The target is a clan AA aspartic protease from Acidimicrobiia, or possibly one domain of it: MEVEVRLPPSDLDRYHSEGRIIPEPVRATGIIDTAAERTCVSAAIVDRLLLEPTRREDLATASGPRQSGIYYLMLQVGWREGQPPAPIPVTAYDAEVMGAEVLVGLDVLRHGRLVLRGPEGQFELFLPPTARTDP

Its site combines helical and loop residues, and the binder that faces it starts as this nanobody: EVQLVESGGGLVQAGGSLRLSCAASGSTFSRAIVGWYRQAPGKQRVVVASINSRGYALYSNSVKGRFTISRDNAKNTVYLQMNSLKPEDTAVYYCWLRSPSGKSYWGQGTQVTVSS

Here is the predicted structure of the unmutated complex.
Amino acid sequence: MEVEVRLPPSDLDRYHSEGRIIPEPVRATGIIDTAAERTCVSAAIVDRLLLEPTRREDLATASGPRQSGIYYLMLQVGWREGQPPAPIPVTAYDAEVMGAEVLVGLDVLRHGRLVLRGPEGQFELFLPPTARTDP
Amino acid sequence: EVQLVESGGGLVQAGGSLRLSCAASGSTFSRAIVGWYRQAPGKQRVVVASINSRGYALYSNSVKGRFTISRDNAKNTVYLQMNSLKPEDTAVYYCWLRSPSGKSYWGQGTQVTVSS
Repeated sequence: MEVEVRLPPSDLDRYHSEGRIIPEPVRATGIIDTAAERTCVSAAIVDRLLLEPTRREDLATASGPRQSGIYYLMLQVGWREGQPPAPIPVTAYDAEVMGAEVLVGLDVLRHGRLVLRGPEGQFELFLPPTARTDP
Repeated sequence: EVQLVESGGGLVQAGGSLRLSCAASGSTFSRAIVGWYRQAPGKQRVVVASINSRGYALYSNSVKGRFTISRDNAKNTVYLQMNSLKPEDTAVYYCWLRSPSGKSYWGQGTQVTVSS
């Protein structure tokens, strides 16, 4: 599914005050993962927004421990019925996402409703206008 | 502490090219965001380009397609290749570094003058 990632308002304000370039929001491919507790983004998303991590954490991976950045960002996941939700704040880590650029986890999904569209074999996610996530 | 030293400025005719360099002291360069700002007489200092630790670059609209920022982490150096220069590019160009701790450091500037 298509998602959009953008700077949170706090970073926008800071970038403006520092005279920095304001990056365009990033359109990306997303997958829904009901088994994932936290949303993650590819390094390419972090790079395109020039995001700065709020902190770093060591994460266990199949190839051994890896230090990952933890990022505060805005995520927009849309549904098809012509009323896209507002972007929501997400605390995400960077990681490789198989077959996509954003993995949407339970930190986002628990605030919404998933509908399987059987003929298309697709999910639609509906979020309230003011959904928020915490790490 | 980080010190930044710019070089490569000068006088050039419109349509010409220059390459700016900025050498950084200290151990934080490879993890830092670095970039170039410029200040024309009587104007505010504005961003030209920035590049993150992995080499991803952003450009202001006024220089996109003409300028290229790059970095060499082994030499602690950031570069700005300026092509197709215009008189409106005339400014003092400042090197900028934002450390992983969030501190900003500035060079002393190098003058670029583009004659018509």

On the target, hydrophobic I21, P23 and L50 are accompanied by acidic E18, D47 and E52 and basic R14, R20 and R48. Numbering runs sequentially along each chain, with no antibody scheme. Every structure and outcome here is a model's prediction, not a laboratory measurement. Each mutant is compared with its parent, the best design so far.

What happens with N52->D and L58->F, both in the binder's CDR2? Computed binding goes down sharply. In the parent, N52 hydrogen-bonds to target D47 and touches L50, while binder L58 rests on target I21 and L50. The mutant cannot be placed reliably. Charge repulsion or the bulkier ring could be responsible.

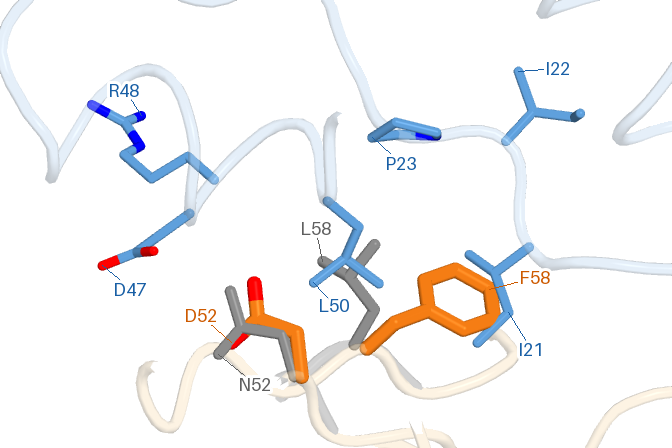
N52->D and L58->F are overlaid on the parent's pose near target I21, D47 and L50, with old side chains gray, new ones orange and target residues blue. Only one of the repeated predictions is pictured each time, with dashes for its possible hydrogen bonds; the text counts only contacts that most of the models share.

How about Y56->L in CDR2 with W96->Y in CDR3? This mutant is far less likely to bind, by the model. The parent's Y56 lies against target D47 and R48, and its W96 against target R20. Both swaps shrink a flat packing surface, which may explain why no dependable pose emerges.

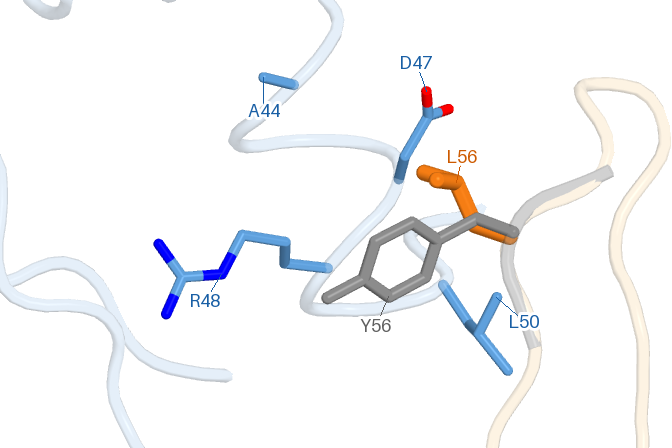
Y56->L is laid onto the parent's pose beside target D47 and R48.

What do L58->I in CDR2 and G102->K in CDR3 do? They are predicted to boost binding, and both carry forward. Isoleucine keeps leucine's contacts with target I21 and L50. Where glycine has no steady partner, lysine lies against target E52 and hydrogen-bonds to the P53 backbone. Binder V47 also gains a backbone hydrogen bond with target G19. Either swap, or both, may supply the gain.

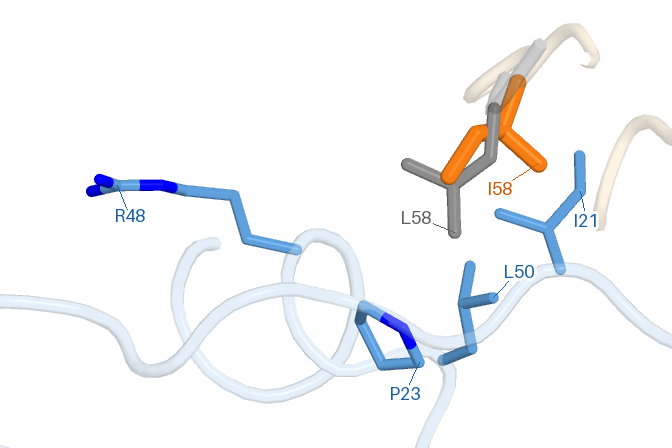
L58->I is shown with target I21, P23 and L50.

What if CDR2 takes R54->H? Computed binding drops steeply. The parent's arginine forms a salt bridge with target D47, and the mutant's placement is uncertain. Histidine, shorter and mostly neutral, probably cannot replace that attraction in this parent.

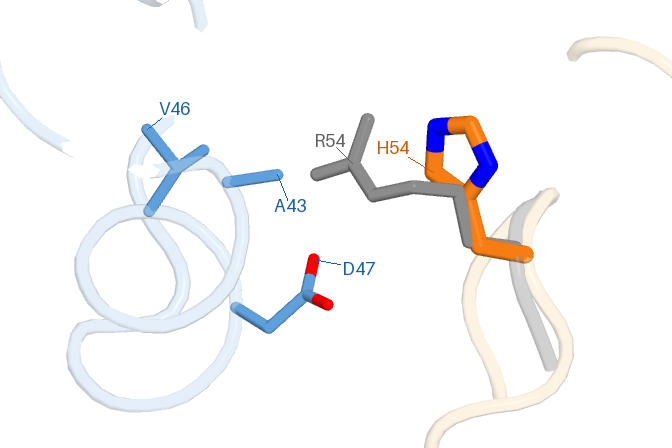
R54->H is superimposed on the parent's pose near target A43 and D47.

How does I33->T in CDR1 fare alongside Y56->W? The pair is predicted to diminish binding greatly. In the parent, I33 touches target E52, and Y56 meets target D47 and R48. Threonine offers less hydrophobic surface and tryptophan needs more room, but without a trustworthy pose the cause stays open.

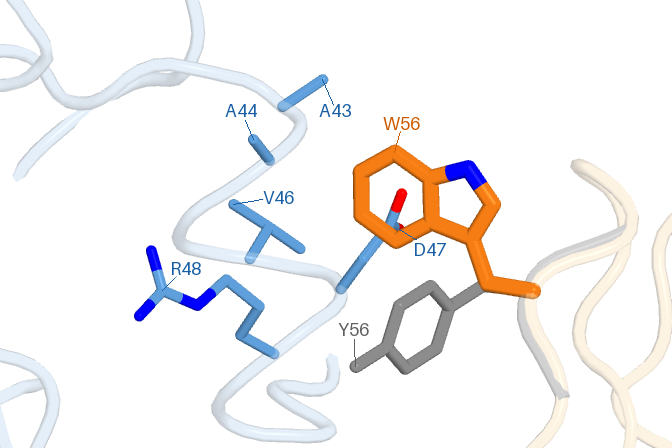
Y56->W is set on the parent's pose by target A44, D47 and R48.

And R54->E together with K102->S? By the model, binding becomes much less likely, with no clear docking arrangement. Glutamate puts a negative charge where arginine pairs with target D47, and serine is probably too short to copy lysine's contacts with target E52 and P53. Either could hurt.

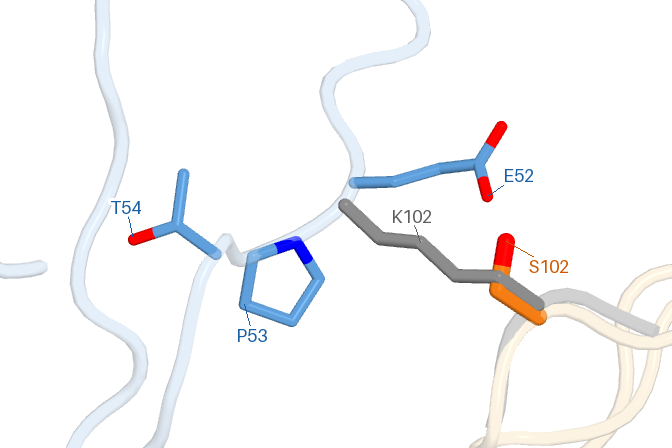
K102->S is overlaid on the parent's pose near target E52, P53 and T54.

What comes of Y59->S in CDR2? Computed binding goes up, and this mutant becomes the parent. Both tyrosine and serine only graze target I21, while the binder's framework Y37 picks up contact with target G19. These contacts do not clearly explain the gain.

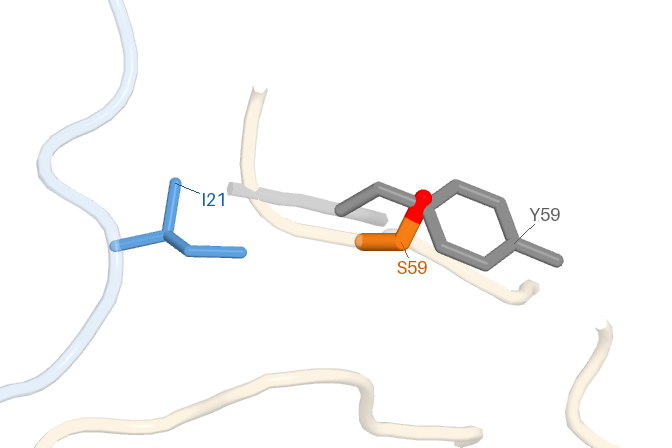
Y59->S is shown next to target I21.

How does this parent respond to R54->L? Predicted binding falls a long way, and the pose becomes unreliable. Leucine cannot form a salt bridge with target D47, so, as with histidine, the result suggests that this parent leans on that charge pair.

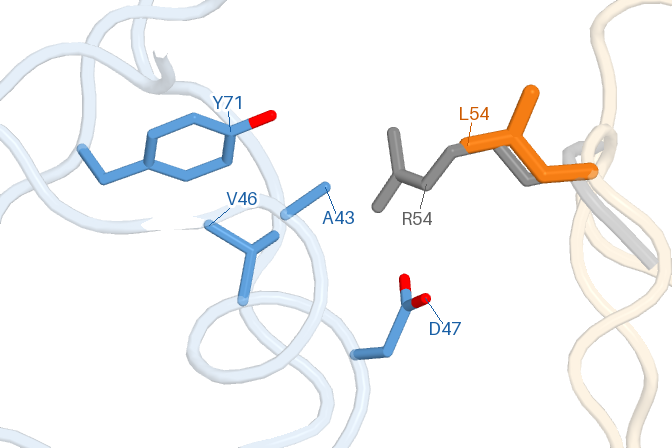
R54->L is laid onto the parent's pose near target A43, V46 and D47.

What about I58->L with R98->K in CDR3? The mutant is far less likely to bind, by the model. Leucine still touches target I21 and L50. Lysine trades arginine's salt bridge to target E52 for one to E18, remaining near the like charges of R14 and R20. Binder V47 loses its backbone hydrogen bond to target G19 and simply rests there. The change of partner may matter, but neither swap is isolated.

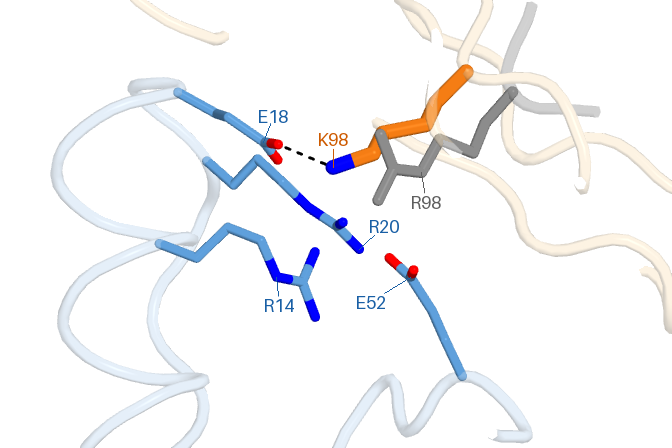
R98->K is shown among target R14, E18, R20 and E52.

What does Y56->H do alone? It is predicted to diminish binding. The smaller ring keeps contact with target D47 but loses R48. Binder Y37 and K102 also lose their packing against target G19 and E52, respectively, although binder R98 gains a salt bridge to target E18. Tyrosine seems better sized for this stretch of helix.

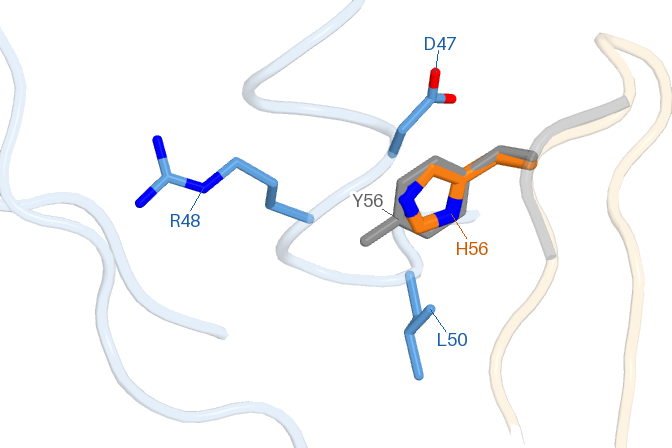
Y56->H is shown with target D47, R48 and L50.

What if I58->L and K102->G restore two starting residues? Computed binding goes down heavily. Leucine retains target I21 and L50, but glycine gives up the contacts with target E52 and P53. A new salt bridge from binder R98 to target E18 apparently cannot compensate. Losing lysine is a plausible cause, though leucine may contribute.

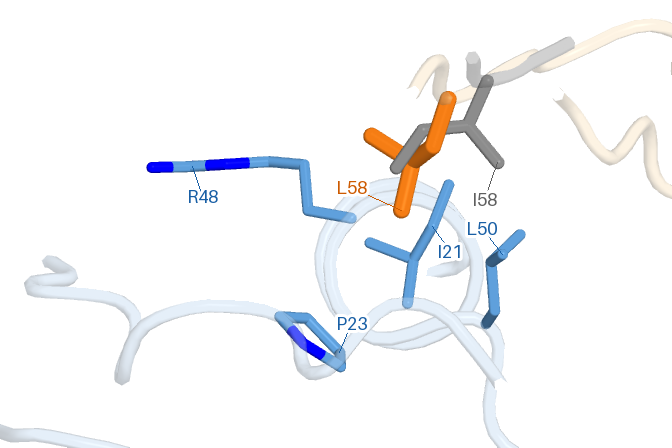
I58->L is shown beside target I21, P23 and L50.

How does N52->D fare by itself? It makes binding far less likely, by the model, and leaves no credible pose. Asparagine hydrogen-bonds to target D47, whereas the similarly sized aspartate probably repels it.

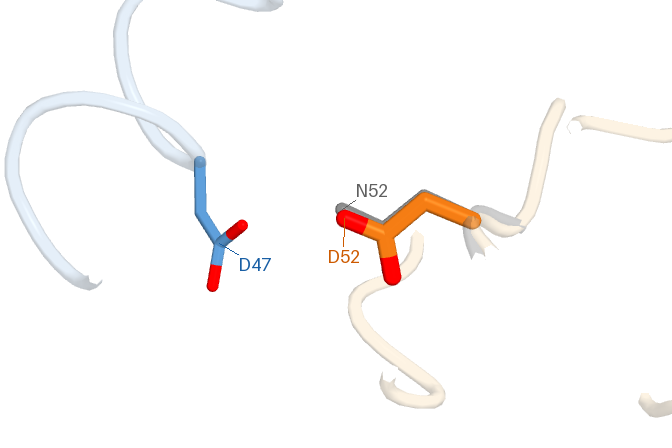
N52->D is superimposed on the parent's pose beside target D47.

And N52->G? This swap is predicted to boost binding, and it is kept. Glycine loses asparagine's hydrogen bond and only brushes target D47 and L50, but the backbone of binder S53 now bonds to D47. Binder I33 shifts from target E52 to L50, and binder Y37 moves its hydrogen bond from the backbone of target E18 to that of G19, where it no longer packs. Removing the side chain may let CDR2 settle around D47.

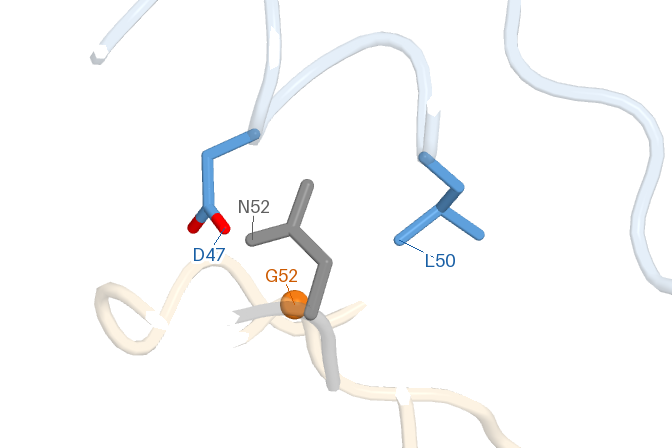
N52->G is shown near target D47 and L50, with the old binder laid onto the new pose.

What does R54->L do in this parent? Computed binding stays about level, and arginine is retained. Both residues lie against target A43 and D47 and hydrogen-bond to D47 through their own backbone, with no salt bridge. Only N52->G separates this from the earlier leucine mutant, suggesting that backbone bonds now make the charge dispensable.

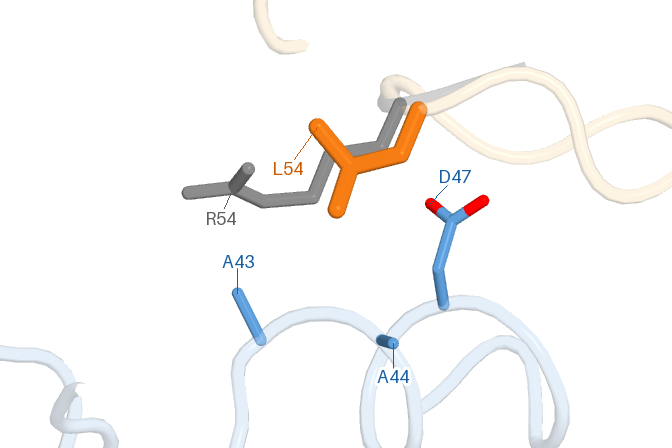
R54->L is shown with target A43, A44 and D47.

What about R54->Q? The mutant is about as likely to bind, by the model, and the parent stands. Glutamine keeps the same packing on target A43 and D47 and the same backbone bond, which needs no particular side-chain charge.

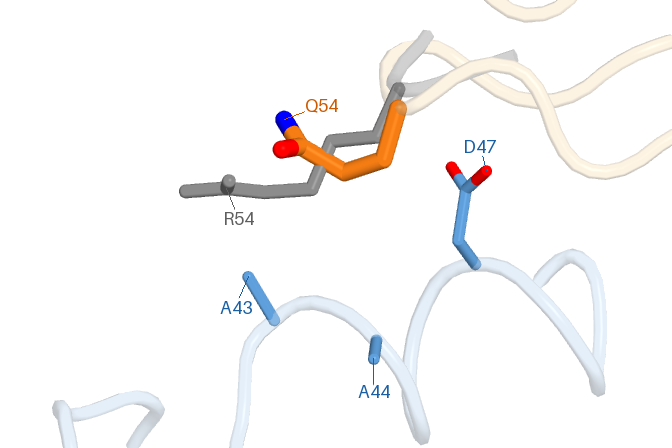
R54->Q is shown beside target A43, A44 and D47.

The best design carries N52->G, L58->I, Y59->S and G102->K. Its interface is confidently predicted, and by the model it is far more likely to bind than the start: EVQLVESGGGLVQAGGSLRLSCAASGSTFSRAIVGWYRQAPGKQRVVVASIGSRGYAISSNSVKGRFTISRDNAKNTVYLQMNSLKPEDTAVYYCWLRSPSKKSYWGQGTQVTVSS

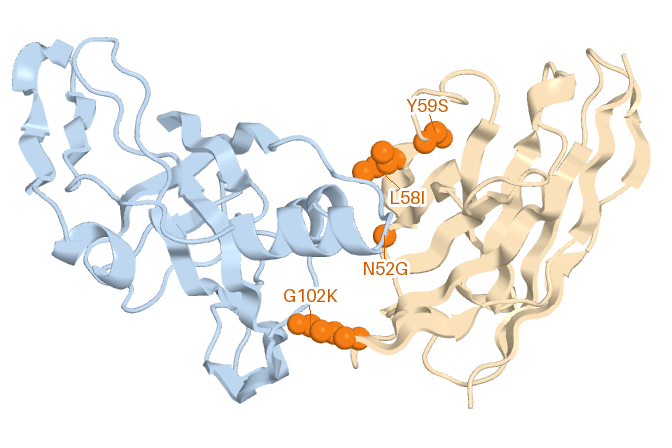
The final complex shows the target in pale blue and the binder in pale orange, with side chains that differ from the start as orange spheres.

So what does this target want? The predictions favor a CDR2 whose backbone, from S53 through Y56, hydrogen-bonds to target D47, with glycine at binder position 52. Given that glycine, position 54 accepts arginine, leucine or glutamine. They also favor hydrophobic cover, with binder I58 on target I21, P23 and L50, and binder I33 on L50. Aromatic rings supply further packing, binder Y56 against target D47 and R48 and binder W96 against target R20. In the framework, V47 touches target I21 and Y37 bonds to target G19. Long, positive R98 and K102 in CDR3 engage target E52, though the evidence for binder positions 33, 58, 96, 98 and 102 comes only from paired swaps. Serine is preferred to tyrosine at 59, for unclear reasons.

The predictions argue against aspartate at binder position 52, histidine at 56, reverting 58 and 102 together, and removing R54 while position 52 is still asparagine.